The target is an enoyl reductase (ER) domain-containing protein from Malassezia.

Target sequence: MSTQLPPKMNALIVEGLGKLAFKQTETPKLDDHSVILRVHDNALNPTDWKHLDFFGKVGTTLGSDFVGTIVAKGAKAGTDIQVGDRVAGLVHGGWEVGRGAFAEYIKTYPESLTRAPPSLKDEDLAGIGVGGYTAYFGLFHPMHLELPAPPADLRGLGPIDQSKKLLVWSGATSVGQFVIQFARAAGIHVIATASPKNHAFLKELGAAETYDYSDAATPDRISAAHPDLTHAFDTFSEKGSQESCARALSKTQPSKLVMILPVDKDLTTVNNKVQSSFFLLDAIHGKAIALFGRSFSQEDAESYYKFLLNFTKNDIFTHLLGAGLVKPNRPSLQKGGLDSIPEGLDLLRKGQVSGKKLIYAIQ

Starting minibinder sequence: MEEEYQKIFNEFFEKGEFEEAFLTLKEFFFHGYLIGKNLIDKLSDYFSPETVEKAKEKLHKITMGLAEIANELRDEEIEKAKQ

Predicted starting complex, target first:
């Protein structure tokens, strides 16, 4: 018995820079290597409004994060994902017609997908895509921090190796919460910054130490307390945080800083031992890209793609979530559905969302 | 003379270099936006939060306008090549 998809669906379509329309569009067509899923929930990310405002390609569907159920599968899509599977992940909305997440149906590929653990609800899983994948790539990929990843079959949190230290700047962000928990699962001593009201929460997530990022002395206090600190993840990458991370890192040993936005000044003027990189989310599916005078080579893209395959096909995130070793961001289920998402994007654009992941129920 | 321009443009367009050039220009504007935002944030040592946020809103609007101009120039060149 074949599943019938409607010929048209509701979606959020880009109609110009900063211009988004709720309207009917053609339901994506399956190809031999793809799957189609019915969207249950979407989560919002800053990249959604940034892409809309500065890069939005007319006719494309916007959106990144989703949770849903597989309803169709191509003949060559492999055996890892089956019709009826509940899945979460991300797509790169705004680049290709019919490929964005803010829609009733999504066409994507099995290598993009995290299988949903049965113990977690849709609203808990809708936001794991951008935040979770960014955290995992930044921590463990050879182009970035290259820290040792936790075992794929980890059953419980082991002891902290005090010789492995990581600074997480702005640990309460969506990405930051995943970074702390992945790093703790890997046995890393995590030093996190956040506003004081969040310090107890971050320690619950696995931070060994917390500092107030609003205290101008914080980078120097961290450096004095941890002169051997050689790894930092800047999960905010704005308002001087890149410089603050560079100041906190060792000035005598080679050190690594991964960021989520391009470098905003010459960090060698602050710390000439720091090697910085930024994680380019748009590249995780293995396409070469040039960005800001730096080429992301085909070899780099293939390295990202192999890393993605290991992460998804071996159920690494599914296991950590299902075992309770990594917890999703706190959902904030919004009123309304797909047509209410633009209002949530405005809240993000204005910086009016704190400590929550905005979730919209679609189906 | 116009026919030679149209042939050169069509070759450039068919190789994808034309589209890539305009994407690169928009990426340049976006990087400038990020740098400008961070510089405006340093003004928070001297100005009210309201003033800083208004400046960032204006920077955001200017950057969108630059991206729109890039799109308009792209569309105009495509129309010229069709004529």
């Amino acid at each position: 018995m074949s599943t019938q998809l409607p010929p048209k669906m509701n979606a959020l379509i880009v109609e110009g820079l900063g211009k988004l329309a709720f309207k009917q569009t053609e339901t994506p067509k399956l190809d031999d290597h793809s799957v189609i899923l019915r969207v249950h929930d979407n989560a919002l990310n800053p990249t959604d409004w940034k892409h809309l405002d500065f890069f939005g390609k007319v006719g494309t569907t916007l959106g990144s994060d989703f949770v849903g159920t597989i309803v169709a599968k191509g003949a060559k899509a492999g055996t890892d994902i089956q019709v009826g599977d509940r899945v979460a992940g991300l797509v790169h909305g705004g680049w290709e017609v019919g490929r964005g997440a803010f829609a009733e149906y999504i066409k994507t590929y099995p290598e993009s997908l995290t299988r949903a653990p049965p113990s977690l609800k849709d609203e808990d899983l809708a936001g794991i895509g951008v935040g979770g994948y960014t955290a995992y790539f930044g921590l463990f990929h050879p182009m970035h921090l290259e820290l040792p990843a936790p075992p794929a079959d980890l059953r419980g949190l082991g002891p902290i190796d005090q010789s492995k230290k990581l600074l997480v700047w702005s640990g309460a962000t969506s990405v930051g919460q995943f970074v702390i928990q992945f790093a703790r699962a890997a046995g890393i001593h995590v030093i996190a910054t956040a506003s004081p009201k969040n310090h107890a929460f971050l320690k619950e997530l696995g931070a060994a130490e917390t500092y107030d990022y609003s205290d101008a002395a914080t980078p120097d206090r961290i450096s004095a307390a941890h002169p051997d600190l050689t790894h930092a993840f800047d999960t905010f990458s704005e308002k001087g945080s890149q410089e603050s991370c560079a100041r906190a890192l060792s000035k005598t040993q080679p050190s690594k800083l991964v960021m989520i936005l391009p470098v905003d000044k010459d960090l060698t003027t602050v710390n000439n031992k720091v090697q910085s990189s930024f994680f380019l989310l748009d590249a995780i599916h293995g396409k070469a890209i040039a960005l800001f005078g730096r080429s992301f080579s085909q070899e780099d893209a293939e390295s990202y793609y192999k890393f993605l395959l290991n992460f998804t096909k071996n159920d690494i995130f599914t296991h950590l979530l299902g075992a309770g070793l990594v917890k999703p961001n706190r959902p904030s289920l919004q009123k309304g559905g797909l047509d209410s998402i633009p209002e949530g994007l405005d809240l993000l654009r204005k910086g009016q969302v704190s400590g929550k992941k905005l979730i919209y129920a679609i189906q | 003379m116009e026919e030679e321009y149209q042939k050169i443009f069509n070759e450039f367009f068919e190789k994808g270099e034309f589209e890539e050039a305009f994407l690169t220009l928009k990426e340049f504007f976006f990087h400038g936006y990020l740098i400008g935002k961070n510089l405006i944030d340093k003004l928070s040592d001297y100005f009210s939060p309201e003033t800083v946020e208004k400046a960032k809103e204006k920077l955001h609007k200017i950057t969108m306008g630059l991206a729109e101009i890039a799109n308009e120039l792209r569309d105009e060149e495509i129309e010229k090549a069709k004529q």

Every structure and every effect on binding described here is predicted by computation, not measured.

## Step 1: Lys26 and Glu68

The binder's Lys26 touches target Phe55, and its Glu68 touches target Leu17. What happens on changing lysine 26 to glutamine and glutamate 68 to glutamine?

The design ranks about the same, so the starting sequence remains the current lead. Both contacts persist, and Gln26 adds a hydrogen bond to the backbone of target Phe54. Neither original charge seems essential.

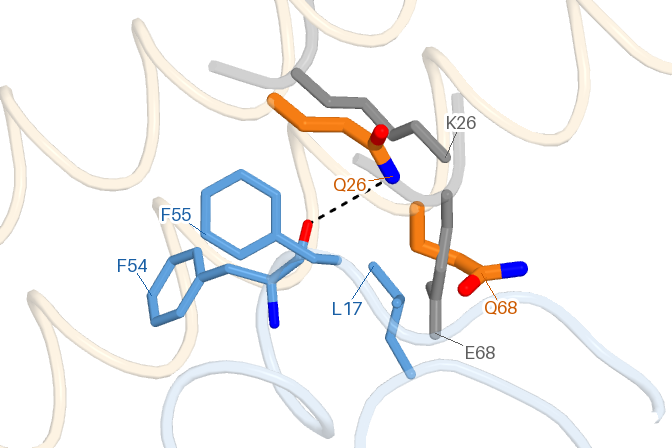
Lysine 26 and glutamate 68 to glutamine, with old side chains gray, new ones orange, and target Leu17, Phe54 and Phe55 blue. Throughout, dashed lines are the polar contacts of just the one model drawn; some don't hold up in repeat predictions, and the text doesn't count them.

## Step 2: Lys42 and Met64

Binder Lys42 has no lasting partner, while Met64 rests against target Asp53 and Phe54. How do lysine 42 to arginine and methionine 64 to phenylalanine fare?

They rank far lower and are dropped. The binder cannot be placed reliably, so its new contacts are unknown. A rigid ring may not fit where flexible methionine does, but neither replacement is tested alone.

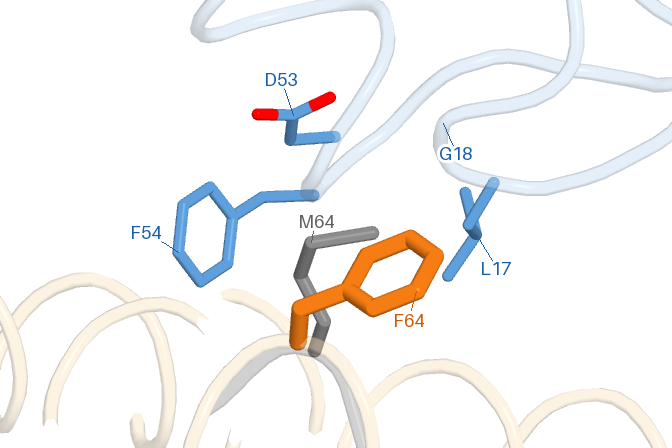
Methionine 64 to phenylalanine, near target Leu17, Asp53 and Phe54.

## Step 3: Leu34

Binder Leu34 meets target Leu261. What does changing leucine 34 to phenylalanine do?

This design ranks lower, and leucine stays. The ring keeps that contact and also reaches target Ser237, Glu238 and Asp264. Covering polar groups with a nonpolar ring may cost more than the added contact returns.

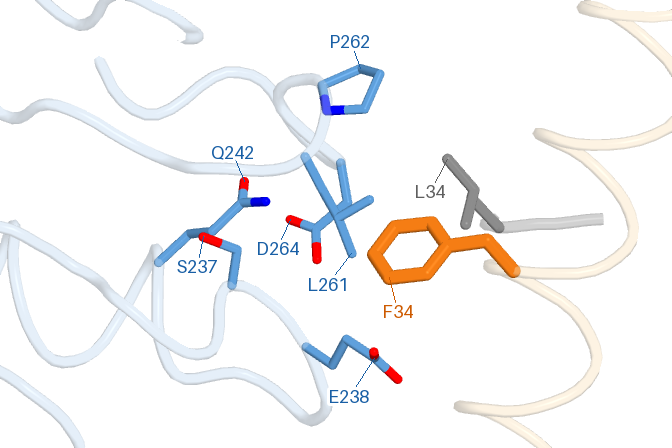
Leucine 34 to phenylalanine, among target Ser237, Glu238, Leu261 and Asp264.

## Step 4: Glu68

Binder Glu68 lies against target Leu17. Does changing glutamate 68 to methionine matter?

The ranking hardly moves, and the current lead stands. Methionine touches the same leucine, so a more hydrophobic partner apparently offers little here.

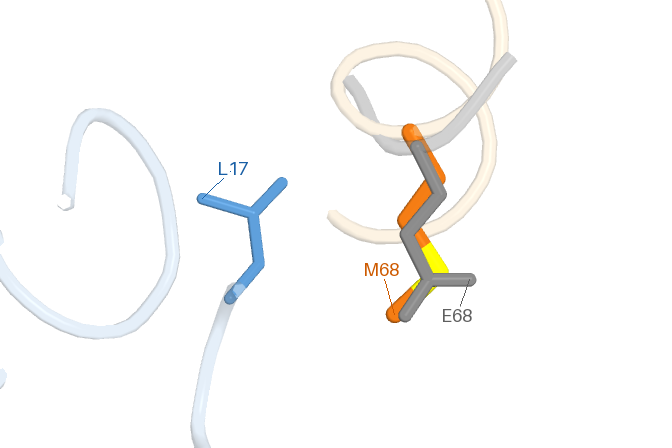
Glutamate 68 to methionine, beside target Leu17.

## Step 5: Asp41 and Glu68

Binder Asp41 touches target Lys239, and Glu68 touches target Leu17. What follows from aspartate 41 to tyrosine with glutamate 68 to leucine?

The pair ranks roughly level and is not kept. Tyr41 still meets target Lys239, while Leu68 only grazes target Leu17. Binder Asn38 trades its hydrogen bonds with target Asp264 and the Lys239 backbone for one with the Gly240 backbone. Position 68 again looks tolerant.

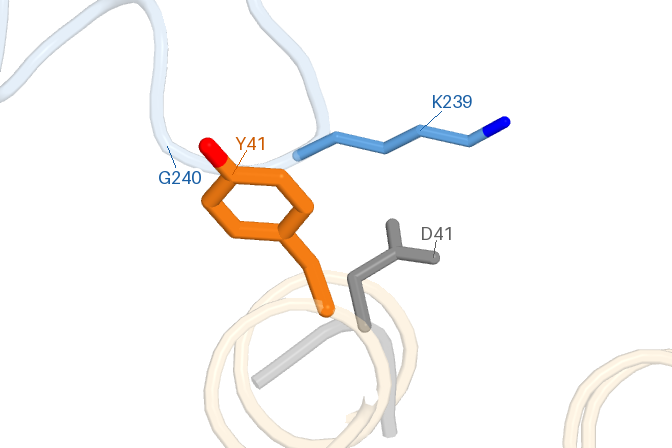
Aspartate 41 to tyrosine, near target Lys239 and Gly240.

## Step 6: Leu34 and Asn38

Binder Leu34 contacts target Leu261, and Asn38 hydrogen-bonds to target Asp264 and the Lys239 backbone. What about leucine 34 to phenylalanine with asparagine 38 to arginine?

The result ranks lower and is set aside. Phe34 touches target Glu238 and Leu261. Arg38 forms salt bridges with target Glu243 and Asp264 but approaches the positive Lys265. Phe34 already ranks lower alone, so arginine's own effect is unclear.

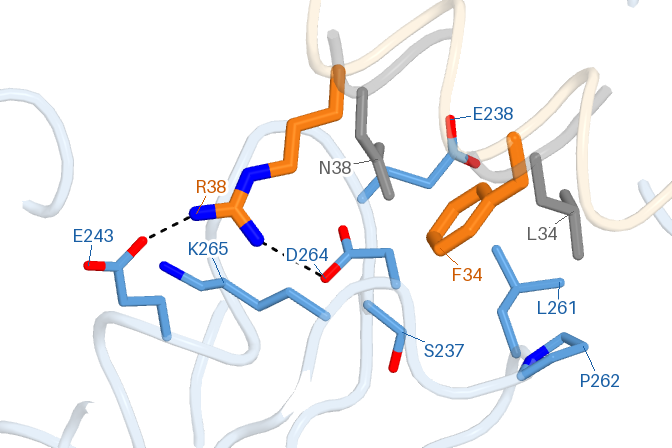
Leucine 34 to phenylalanine and asparagine 38 to arginine, near target Glu243, Leu261, Asp264 and Lys265.

## Step 7: Leu34 and Met64

With binder Leu34 against target Leu261 and Met64 against target Asp53 and Phe54, how do leucine 34 to phenylalanine and methionine 64 to tryptophan compare?

They rank far lower, with no dependable placement of the binder, and both are discarded. The fall exceeds that for Phe34 alone. Together with step 2, this suggests that position 64 has little room for aromatic rings.

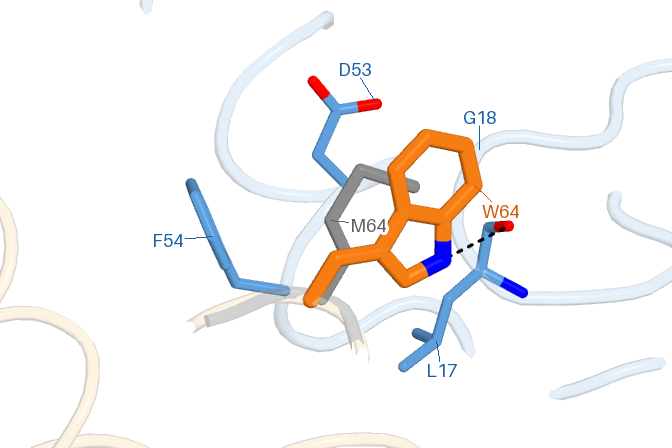
Methionine 64 to tryptophan, near target Leu17, Asp53 and Phe54.

## Step 8: Leu23 and Glu27

Binder Leu23 touches target Phe55 and Trp95, and Glu27 touches target Leu291 and Phe292. What comes of leucine 23 to isoleucine and glutamate 27 to aspartate?

The rank is essentially unchanged, so neither is adopted. Ile23 retains only target Trp95, while Asp27 keeps its neighbours, adds target Phe55 and hydrogen-bonds to the Phe292 backbone. Both replacements may be conservative enough to be tolerated.

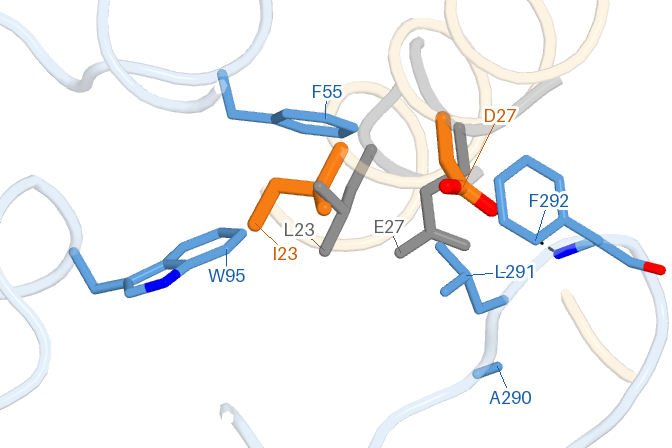
Leucine 23 to isoleucine and glutamate 27 to aspartate, near target Phe55, Trp95, Leu291 and Phe292.

## Step 9: Asp41 and Asn71

Binder Asp41 sits against target Lys239, and Asn71 just brushes target Leu17. Where do aspartate 41 to serine and asparagine 71 to threonine leave the design?

It ranks lower, and the current lead holds. Ser41 scarcely reaches target Lys239, although binder Asn38 now leans on it, and Thr71 remains marginal. Serine may be too short, but threonine could share the responsibility.

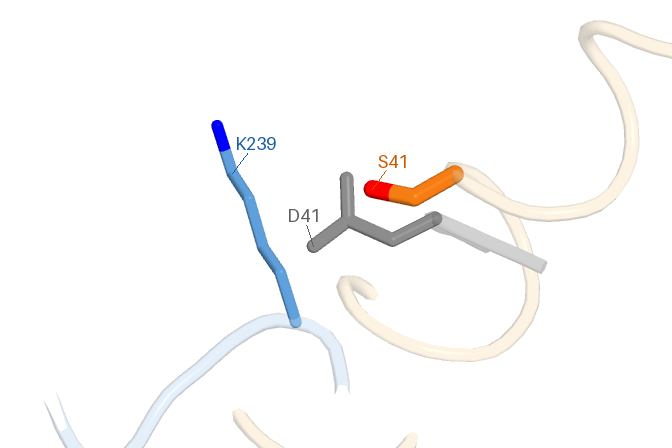
Aspartate 41 to serine, beside target Lys239.

## Step 10: Leu23

Binder Leu23 spans target Phe55 and Trp95. What does leucine 23 to isoleucine do alone?

It makes little difference to the rank, and leucine is retained. Ile23 touches only target Trp95, suggesting that the other contact is dispensable at this position.

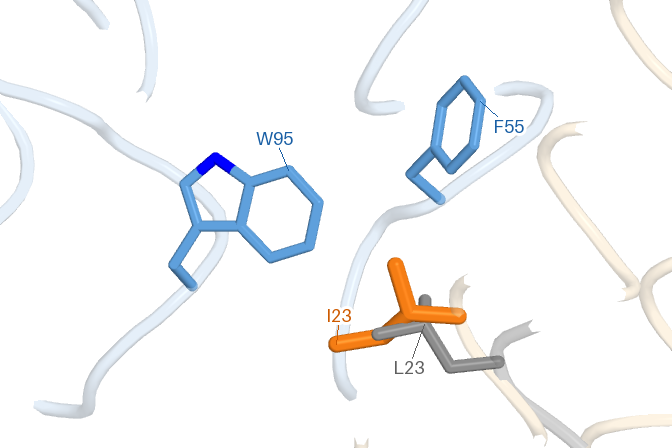
Leucine 23 to isoleucine, beside target Phe55 and Trp95.

## Step 11: Asp41 and Ala67

Binder Asp41 contacts target Lys239, while Ala67 hardly reaches target Leu17 and Phe54. How does the design respond to aspartate 41 to tyrosine and alanine 67 to methionine?

It ranks higher and becomes the current lead. Tyr41 stays against target Lys239 and Met67 settles onto target Phe54 and Phe55, though binder Leu34 loses target Leu261. Methionine plausibly fills space beside the rings, but no step tests it alone.

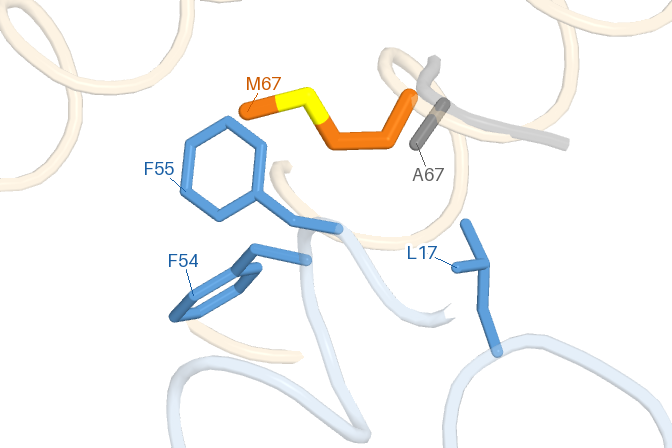
Alanine 67 to methionine, near target Leu17, Phe54 and Phe55.

## Step 12: Glu27 and Lys56

In the current lead, Glu27 touches target Phe292 and hydrogen-bonds to its backbone, while Lys56 lies near target Lys239. What happens with glutamate 27 to glutamine and lysine 56 to glutamate?

The pair ranks higher, and both are carried forward. Glu56 forms a salt bridge with target Lys239. Gln27 keeps the backbone bond and adds target Phe55 and Leu291. Among other shifts, binder His31 gains a hydrogen bond to the backbone of target Val263. Turning repulsion into attraction is a likely explanation, although the replacements' effects cannot be separated.

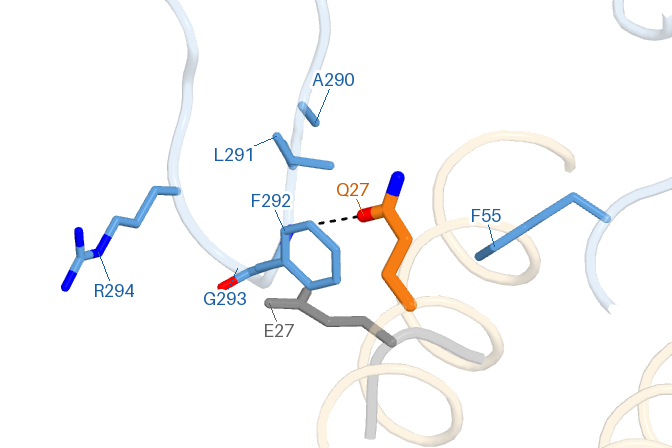
Glutamate 27 to glutamine, near target Phe55, Leu291 and Phe292.

## Step 13: Glu20

Binder Glu20 touches target Ala290. What is the effect of glutamate 20 to glutamine?

The design ranks far higher and takes over as the current lead. Gln20 has no persistent target contact, but binder Tyr5 now lies against target Phe292 and Gly293 and hydrogen-bonds to the Phe292 backbone. Removing the charge may let the first helix settle against this loop. Position 20's own contacts do not explain the gain.

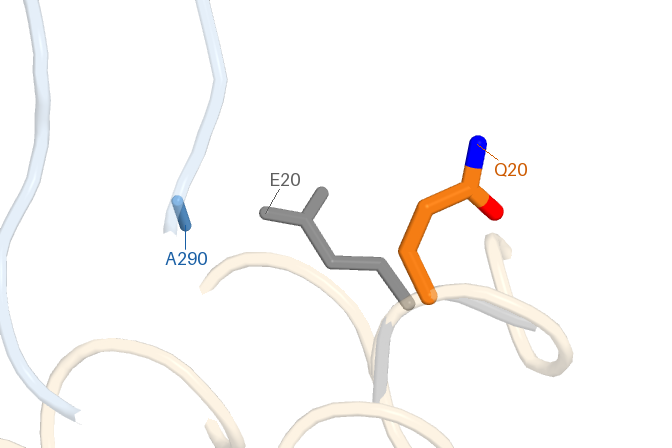
Glutamate 20 to glutamine, beside target Ala290.

## Step 14: Tyr41

Binder Tyr41 rests against target Lys239. How does tyrosine 41 to glutamate fare?

The two designs rank about equally, so tyrosine stays. Glu41 touches the same lysine without forming a salt bridge. Across the residues tried here, reach seems to matter more than charge.

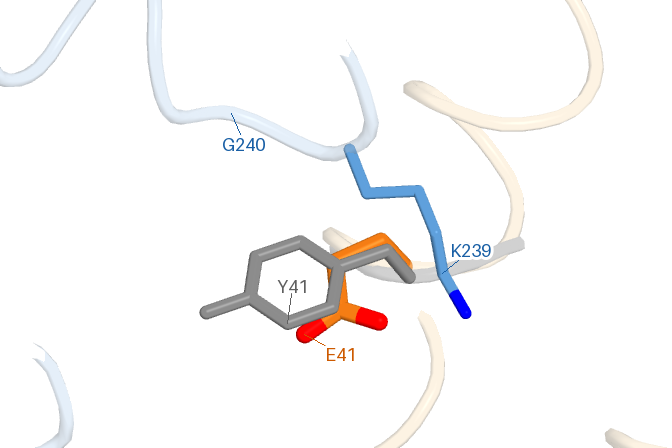
Tyrosine 41 to glutamate, near target Lys239 and Gly240.

## Step 15: Leu23 and Phe30

Binder Leu23 contacts target Phe55 and Trp95, and Phe30 contacts target Phe54, Phe55 and Phe292. What results from leucine 23 to alanine and phenylalanine 30 to leucine?

Ranking far lower, the pair is rejected. Ala23 loses its partners, Leu30 loses target Phe54, and binder Tyr5 leaves its target loop. Shrinking both side chains probably leaves the aromatic patch poorly covered, though each one's share is unknown.

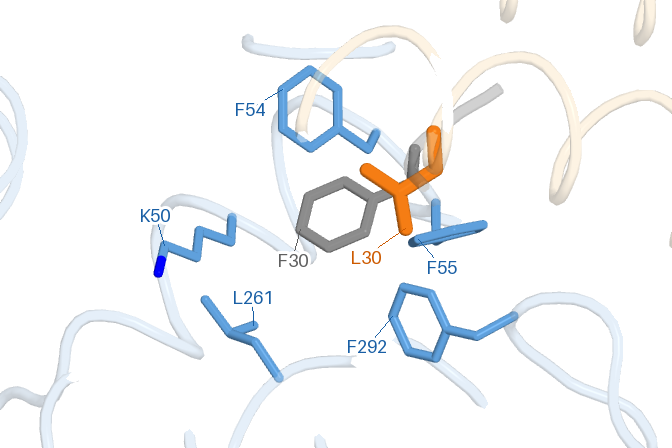
Phenylalanine 30 to leucine, among target Phe54, Phe55 and Phe292.

## Step 16: Lys37

Binder Lys37, in the second helix, forms a salt bridge with target Glu238. What does lysine 37 to proline bring?

This replacement ranks far lower and is not kept. The salt bridge disappears, and binder His31 loses target Pro262. Proline also lacks the backbone NH that supports a helix, so distortion may add to the cost.

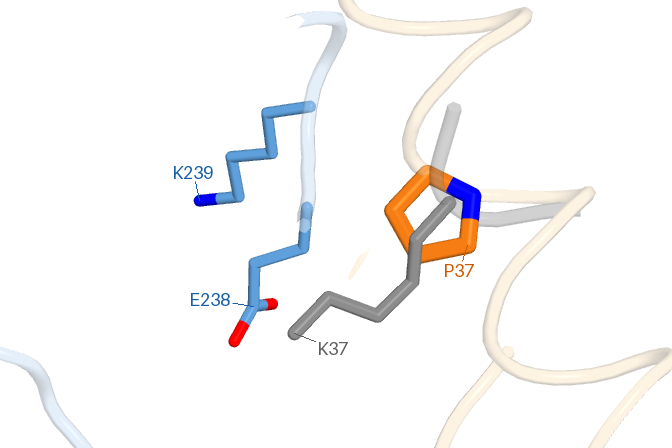
Lysine 37 to proline, near target Glu238 and Lys239.

## What the target wants

The best design comes from step 13 and ranks far higher than the start, with a confidently predicted interface. It carries the new residues Gln20, Gln27, Tyr41, Glu56 and Met67.

Final sequence: MEEEYQKIFNEFFEKGEFEQAFLTLKQFFFHGYLIGKNLIYKLSDYFSPETVEKAEEKLHKITMGLMEIANELRDEEIEKAKQ

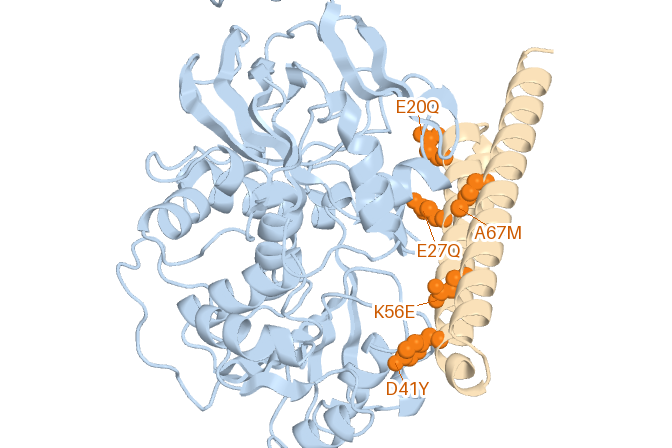
The final complex, with the target pale blue, the binder pale orange and side chains that differ from the start as orange spheres.

The predictions favor hydrophobic cover over target Phe54, Phe55, Trp95 and Phe292, supplied by binder Leu23, Phe30, Tyr33 and flexible methionines at 64 and 67. They favor neutral glutamine at binder position 20, and the best model has Tyr5, Gln27, His31 and Asn38 hydrogen-bonding to the backbone of target loops. Around these, polar groups pair up: binder Lys37 with target Glu238, binder Glu56 with target Lys239, and binder His60 with target Asp53.

Binder position 68 appears tolerant, as does 41 if its side chain reaches target Lys239. The predictions argue against phenylalanine at 34 and proline at 37. On the evidence of paired replacements, they also discourage aromatic rings at 64 and shrinking 23 and 30 together.